# Side-chain swaps in a minibinder against an SMI1/KNR4 family protein

The starting design is a 91-residue minibinder that lays two helices against its target, an SMI1/KNR4 family protein.

Target sequence: MSTTTTELRRFLTITGQRFDNGQSAPEMFSPAVDAAWHELLGTPAYAALCQETAGQPIGHTANNGHGPISWVAAYEETYGPLPDIWFTGTDGNVDQDTLVRYRETGTVVAEWDCSPTGGDGDDDVAPDQPETARR

Starting design: HNHNGSKAGRRKRRLKLANRYWALYLKYKKQRKAAKKERVKAIQATRKKYGGSAALPAELKEVKAYYLALSMKLKRKMKRNYKKYKKLMGQ

This is the structural model for those sequences.
Amino acid sequence: MSTTTTELRRFLTITGQRFDNGQSAPEMFSPAVDAAWHELLGTPAYAALCQETAGQPIGHTANNGHGPISWVAAYEETYGPLPDIWFTGTDGNVDQDTLVRYRETGTVVAEWDCSPTGGDGDDDVAPDQPETARR
Amino acid sequence: HNHNGSKAGRRKRRLKLANRYWALYLKYKKQRKAAKKERVKAIQATRKKYGGSAALPAELKEVKAYYLALSMKLKRKMKRNYKKYKKLMGQ
Repeated sequence: MSTTTTELRRFLTITGQRFDNGQSAPEMFSPAVDAAWHELLGTPAYAALCQETAGQPIGHTANNGHGPISWVAAYEETYGPLPDIWFTGTDGNVDQDTLVRYRETGTVVAEWDCSPTGGDGDDDVAPDQPETARR
Repeated sequence: HNHNGSKAGRRKRRLKLANRYWALYLKYKKQRKAAKKERVKAIQATRKKYGGSAALPAELKEVKAYYLALSMKLKRKMKRNYKKYKKLMGQ
């Protein structure tokens, strides 16, 4: 099992736990792990993976953001420190500033482009308002 | 004089019908949001009732399957009504 596949499994496990407790989606801040996620989406292997890790289907949606990563402590309680792949871009380069800050402070402040959803795709539906109306 | 055939009258009726589909979309969205909250409560109740039991994994699987099916049903109703709304709005 590859390092990115291992980390994707851990992420999906945490995702299932958070959804079962009514908590918000964890932030996918690693382009490298997210790339592995994208490769599996829509395959039978992905459905099996979600059942093995989260015990439920887990979807994927675009969701841009920046800020503190909310699940680092939960990860560390189960798995120990975040490995370097969490700080690695799709080009293989490590974001050294973020990694060093994490090692020194225990906190991760990062950007993300994608988030998990429940298997029903719940946050990808139409807007809350009519197209011509404003609140 | 033929008010039923006027362009303004047809547009007004079309917009009124579109707003009814929008209201149905919001109704089902609210129900789906409530169902997600009820899922959390049902999981907590199941853990309390079957904690330490060998039956707990199977009971949790049944609760999760029930709420997934409900959420997907409500999502289909949301999509159906939104599609009808968009069609009447000229999209």

All structures and binding outcomes here come from a predictive model, and none has been measured.

Much of the interface follows the target's acidic C-terminal loop. Binder Lys29, Arg32, Lys36 and Lys75 pair with its aspartates, while binder Trp22, Tyr25, Tyr82 and Tyr85 lie along the stretch from target Val125 to Pro130. At the other end, binder Arg39 and Lys64 share target Asp20, and binder Leu68 rests on target Pro57.

Each trial is compared with the parent sequence, meaning the best design so far. Swaps are carried forward only when the variant improves on it.

## Trial 1: p.Arg32Lys and p.Tyr82Gly

With p.Arg32Lys and p.Tyr82Gly, predicted affinity decreases. In the parent sequence, Arg32 holds target Asp120 by both side chain and backbone, and Tyr82 leans on target Ala126. The variant cannot be placed reliably. Lysine offers fewer hydrogen bonds and glycine tends to loosen a helix, so either could be responsible.

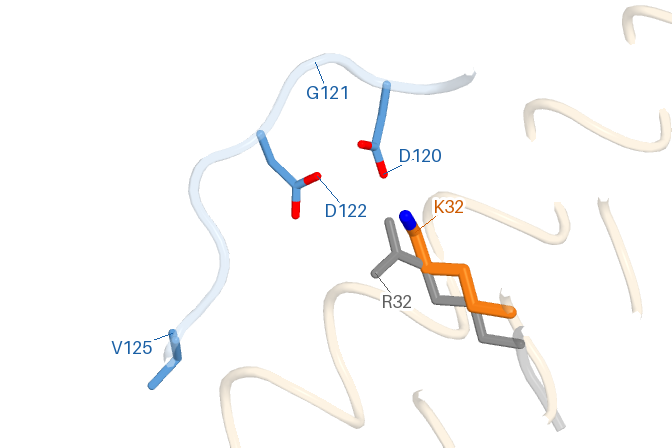
The p.Arg32Lys swap, old side chain gray and new orange, with target Asp120, Gly121, Asp122 and Val125 in blue. In every panel, a dashed line is a polar contact in that particular model; the text follows the consensus of the predictions, so the two can differ.

## Trial 2: p.Trp22Phe and p.Val40Arg

Together, p.Trp22Phe and p.Val40Arg bring a large predicted loss. Binder Trp22 covers target Asp128, Gln129 and Pro130, while binder Val40 fits against target Asn21 and Gly22. A smaller ring may cover less, and arginine may crowd its site, but there is no trustworthy pose to check.

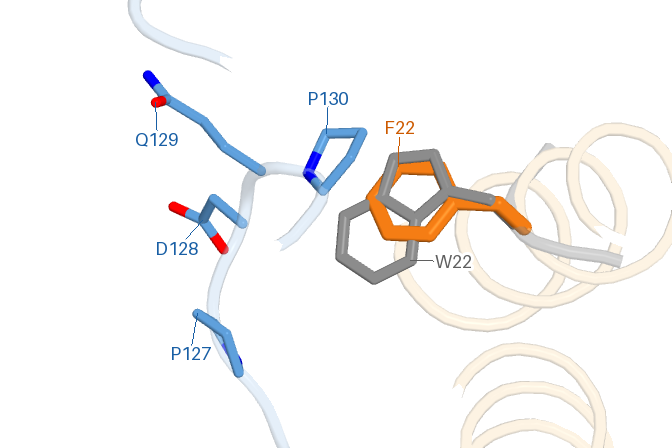
The p.Trp22Phe swap laid onto the parent's pose, beside target Pro127 to Pro130.

## Trial 3: p.Trp22Arg and p.Lys29Trp

The pair p.Trp22Arg and p.Lys29Trp is strongly disfavored by the calculation. It gives up both the aromatic face against target Pro130 and the lysine paired with target Asp128. The new arrangement is uncertain, and the two costs cannot be separated.

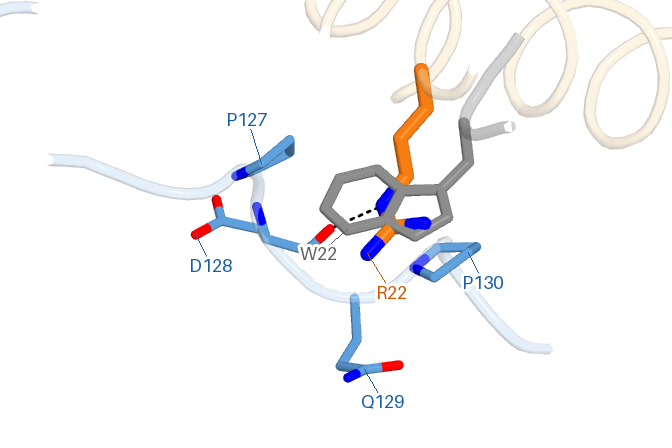
The p.Trp22Arg swap with target Pro127 to Pro130.

## Trial 4: p.Tyr82Lys

On its own, p.Tyr82Lys leaves predicted affinity about the same. The tyrosine touched target Ala126, whereas the lysine finds no steady partner. The pose shifts, taking binder Tyr25 off target Ala126 and binder Trp22 off target Asp128. This ring seems dispensable, though the contacts do not explain why those losses cost so little.

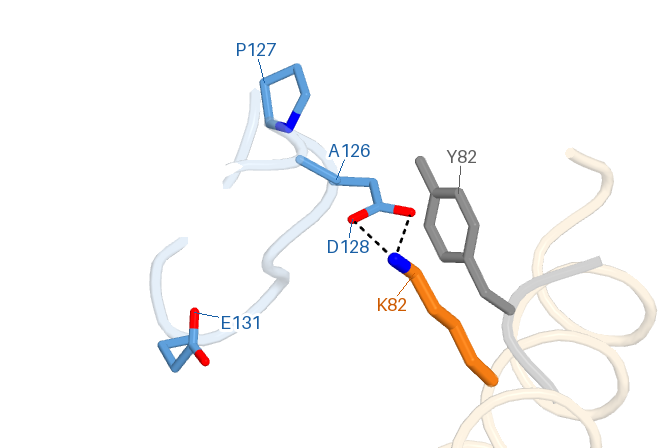
The p.Tyr82Lys swap near target Ala126, Pro127, Asp128 and Glu131.

## Trial 5: p.Leu68Ala

The swap p.Leu68Ala is predicted to weaken binding greatly. Leucine supplies a hydrophobic contact with target Pro57 in a largely charged interface. The variant has no dependable pose, but a lone methyl group is probably too short to reach the proline.

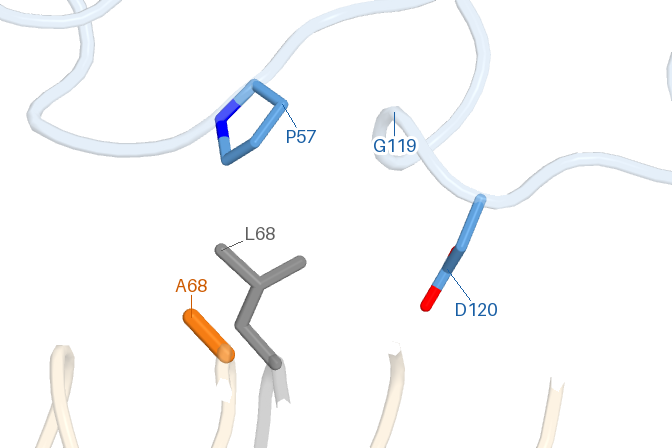
The p.Leu68Ala swap facing target Pro57, Gly119 and Asp120.

## Trial 6: p.Leu68Phe and p.Tyr82Phe

Combining p.Leu68Phe with p.Tyr82Phe makes a far poorer predicted binder, whose placement is unresolved. Binder position 82 tolerated lysine, so suspicion falls on position 68, where a rigid ring may not fit against target Pro57. That remains an inference, since both changed together.

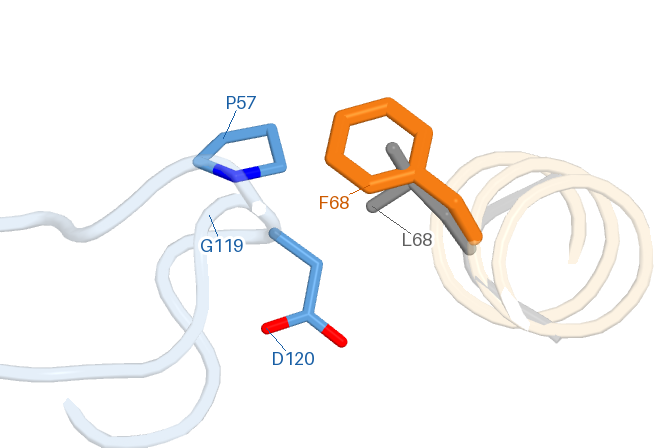
The p.Leu68Phe swap laid onto the parent's pose, with target Pro57, Gly119 and Asp120.

## Trial 7: p.Lys36Tyr

With p.Lys36Tyr, predicted affinity decreases sharply. The lysine forms a salt bridge with target Asp122, which a neutral phenol cannot replace. Lost charge pairing is a plausible cause, although the model cannot say where the tyrosine ends up.

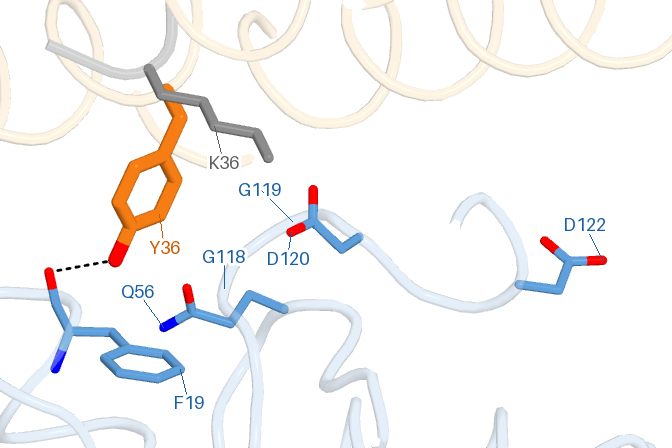
The p.Lys36Tyr swap among target residues including Phe19, Gln56, Asp120 and Asp122.

## Trial 8: p.Lys64Arg

The swap p.Lys64Arg gives a predicted gain and enters the parent sequence. Arginine keeps the salt bridge to target Asp20, lies against target Gly55 and Gln56, and hydrogen-bonds to that glycine's backbone. Its broad guanidinium group appears to span more of this surface than lysine can.

Nearby, binder Arg39 picks up the backbone of target Phe19, and binder Arg47 trades a hydrogen bond to target Asn21 for a salt bridge to target Asp20.

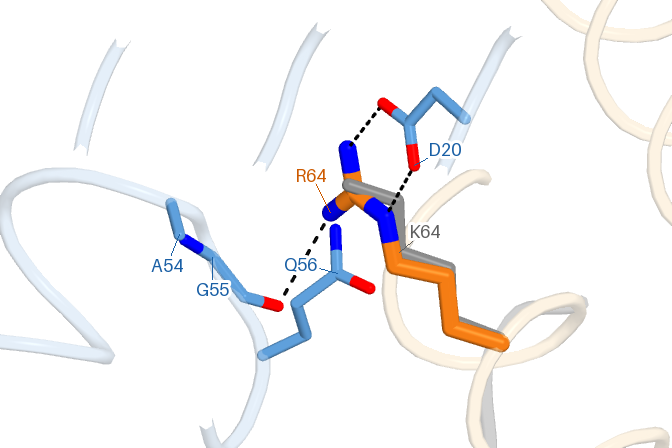
The p.Lys64Arg swap with target Asp20, Ala54, Gly55 and Gln56.

## Trial 9: p.Val40Ile and p.Tyr82His

Adding p.Val40Ile and p.Tyr82His is predicted to weaken binding. Isoleucine reaches target Gly22 as well as Asn21, while histidine keeps target Ala126 but loses Pro127, which the tyrosine touches in this parent. These modest changes do not reveal which swap is at fault.

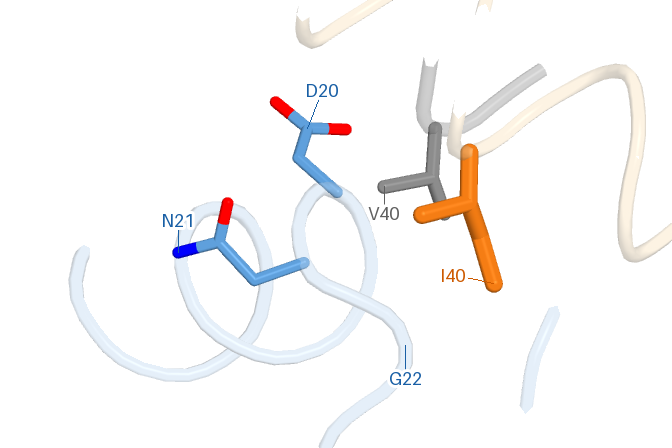
The p.Val40Ile swap beside target Asp20, Asn21 and Gly22.

## Trial 10: p.Arg47Lys and p.Glu62Ala

The swaps p.Arg47Lys and p.Glu62Ala make little difference to predicted binding, and neither is kept. Lysine only grazes target Asp20, where arginine made a salt bridge, but a new hydrogen bond from binder Gln44 to target Asn21 may compensate. Binder position 62 has no lasting target contact in either form.

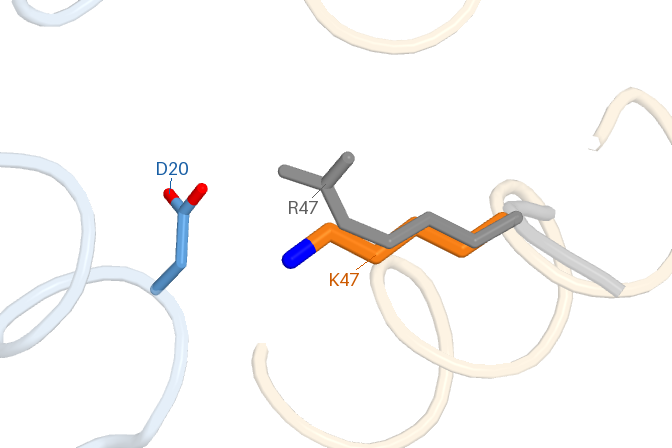
The p.Arg47Lys swap next to target Asp20.

## Trial 11: p.Lys61Asn and p.Met78Gln

With p.Lys61Asn and p.Met78Gln, predicted affinity increases, and both are carried forward. Neither old side chain engages the target steadily in the parent sequence. Now binder Gln78 rests on target Val125, and binder Asn61 brushes target Gln51 and Gly55. Binder Arg47 regains target Asn21, while binder Arg64 loses its backbone hydrogen bond. Glutamine may suit a valine bordered by aspartates, but neither swap is tested alone.

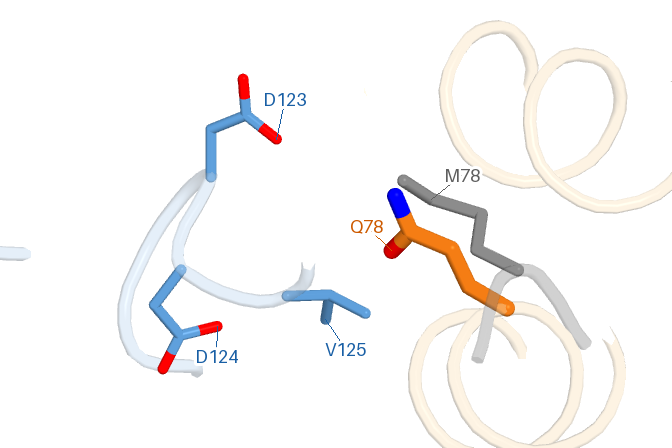
The p.Met78Gln swap with target Asp123, Asp124 and Val125.

## Trial 12: p.Ala69Lys

The calculation is essentially indifferent to p.Ala69Lys, so the parent sequence stands. Neither side chain settles on the target. Extra positive charge seems to offer little without a partner, even against so acidic a surface.

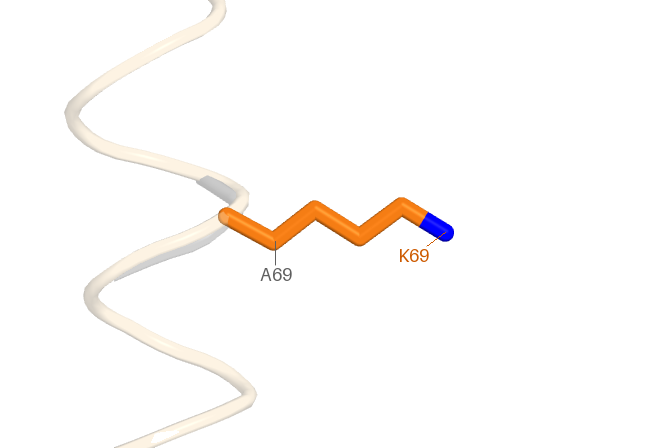
The p.Ala69Lys swap, with no target residue close enough to draw.

## Trial 13: p.Met72Gly and p.Lys79Phe

Pairing p.Met72Gly with p.Lys79Phe produces a predicted loss. Glycine gives up methionine's contact with target Asp120, and phenylalanine merely skims target Asp123 and Val125, where lysine lay against the valine. Despite some new contacts elsewhere, binder Tyr25 releases target Ala126 and binder Lys29 releases target Asp128. Poorer packing and a more flexible helix could both contribute.

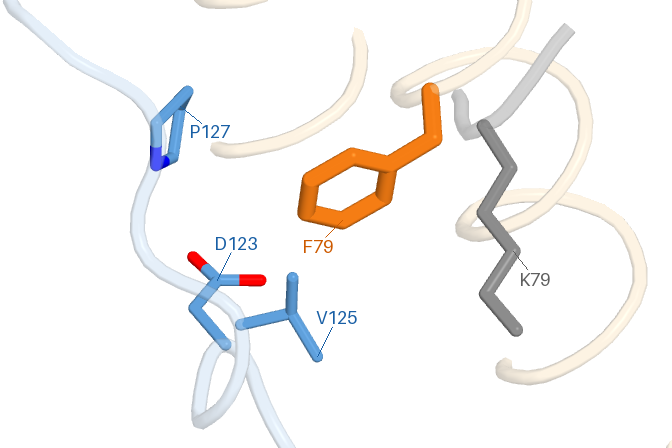
The p.Lys79Phe swap near target Asp123, Val125 and Pro127.

## Trial 14: p.Leu26Phe and p.Arg47Glu

The variant carrying p.Leu26Phe and p.Arg47Glu is a poorer predicted binder. Binder position 26 hardly reaches target Asp128 either way. Glutamate loses arginine's hydrogen bond to target Asn21 and brings negative charge near target Asp20. Since lysine was tolerated there in trial 10, charge reversal is the likelier cause.

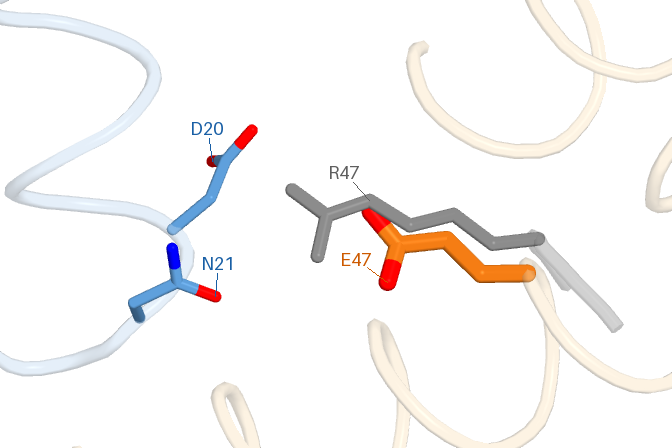
The p.Arg47Glu swap beside target Asp20 and Asn21.

## Trial 15: p.Lys36Tyr

Tried on the current parent sequence, p.Lys36Tyr again gives a large predicted loss. This time the tyrosine can be located, hydrogen-bonded to the backbone of target Phe19 and resting on target Gly22. Those contacts apparently cannot make up for the missing salt bridge to target Asp122.

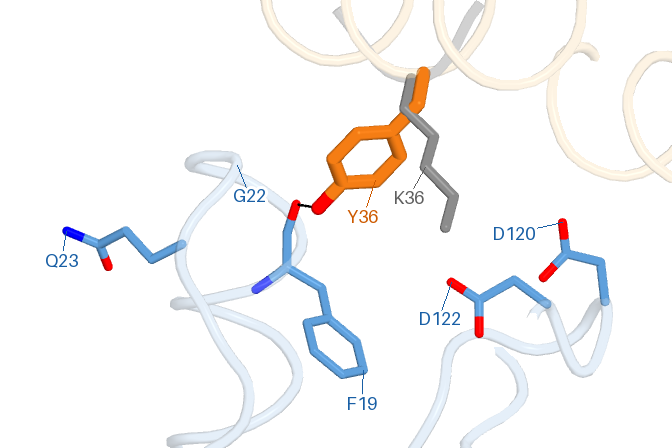
The p.Lys36Tyr swap with target Phe19, Gly22, Gln23, Asp120 and Asp122.

## Trial 16: p.Lys75Val

The swap p.Lys75Val is disfavored by the calculation. Lysine links the backbone of target Asp120 to the carboxylate of target Asp124. Valine just sits against target Asp122, offering hydrocarbon to an acidic stretch that probably needs a long, charged hydrogen-bond donor.

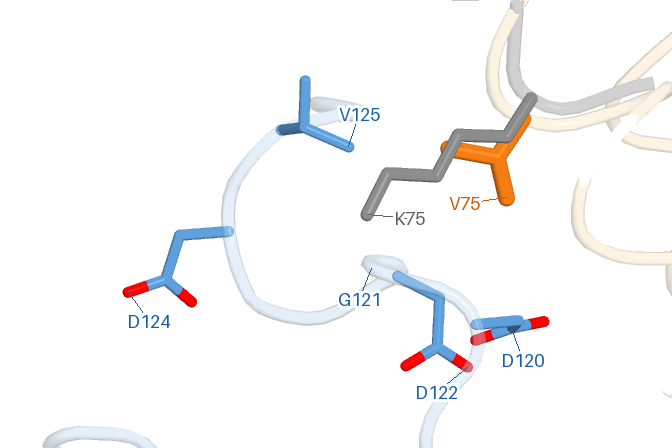
The p.Lys75Val swap among target Asp120, Gly121, Asp122, Asp124 and Val125.

## Trial 17: p.Arg39Ala

After p.Arg39Ala, predicted affinity decreases. Arginine ties together target Asp20, Gln56 and the Phe19 backbone, and alanine reaches none of them. Binder Lys29, Arg32 and Lys36 gain contacts on the acidic loop, but these seem not to replace that bridge between target segments.

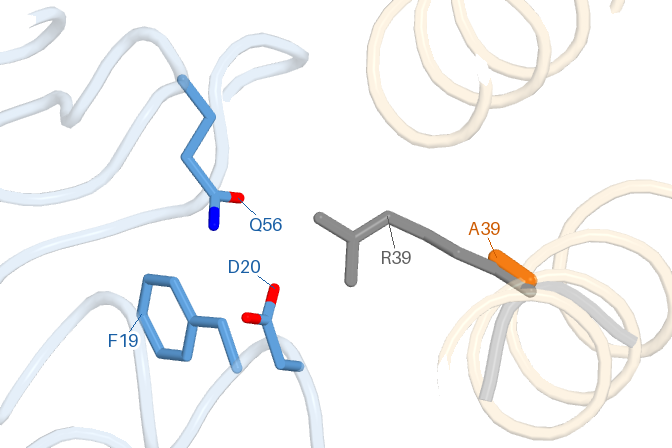
The p.Arg39Ala swap facing target Phe19, Asp20 and Gln56.

## Trial 18: p.Lys29Arg and p.Leu68Val

Together, p.Lys29Arg and p.Leu68Val are predicted to strengthen binding, and both are kept. Arginine lies against target Asp124, giving up lysine's salt bridges to target Asp123 and Asp128. Valine retains target Pro57 but no longer touches target Gly119 or Asp120. Meanwhile, binder Arg32 gains target Asp123, and binder Tyr25 bonds to the backbone of target Asp124. The loop may seat better this way, though neither swap can be credited alone.

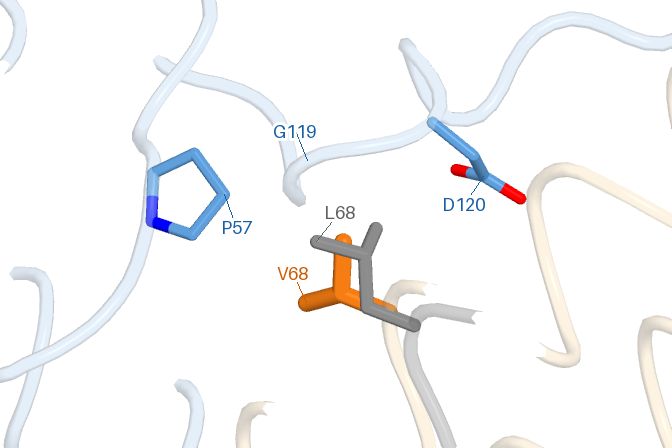
The p.Leu68Val swap with target Pro57, Gly119 and Asp120.

## The resulting design

The best design carries p.Lys29Arg, p.Lys61Asn, p.Lys64Arg, p.Leu68Val and p.Met78Gln. It is a far better predicted binder than the start, with a confidently modelled interface.

Final sequence: HNHNGSKAGRRKRRLKLANRYWALYLKYRKQRKAAKKERVKAIQATRKKYGGSAALPAELNEVRAYYVALSMKLKRKQKRNYKKYKKLMGQ

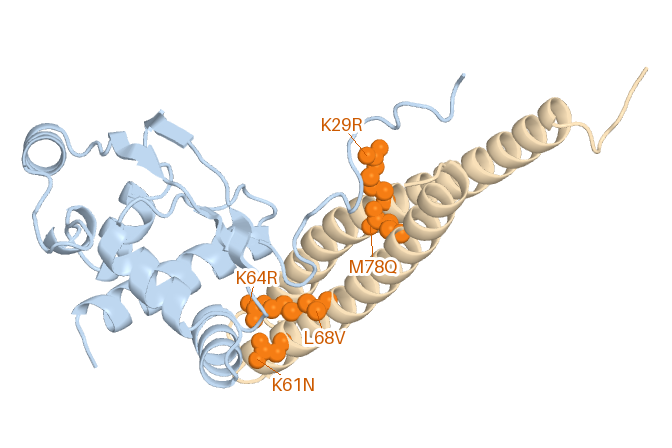
The whole final complex, target pale blue and binder pale orange, with side chains that differ from the start as orange spheres.

## What this target wants

The predictions favor long, basic side chains placed where they meet the target's aspartates. Single swaps support binder Lys36 and Lys75 on the acidic loop, and binder Arg39 and Arg64 around target Asp20. Binder Arg32 and Arg47 join these networks, though they were changed only in pairs.

Against target Pro57, the calculation prefers a medium, branched aliphatic residue at binder position 68, valine or leucine. Binder Trp22, Tyr25 and Tyr85 cover the loop's less polar stretch, although none was tested alone, and binder position 82 can do without its ring. Binder Arg29, Asn61 and Gln78 are favored as members of pairs.

The predictions argue against removing the paired charges at binder positions 36, 39 and 75, or trimming position 68 to alanine. More tentatively, they disfavor a ring at 68, an acid at 47, replacement of Trp22, and glycine within the second helix.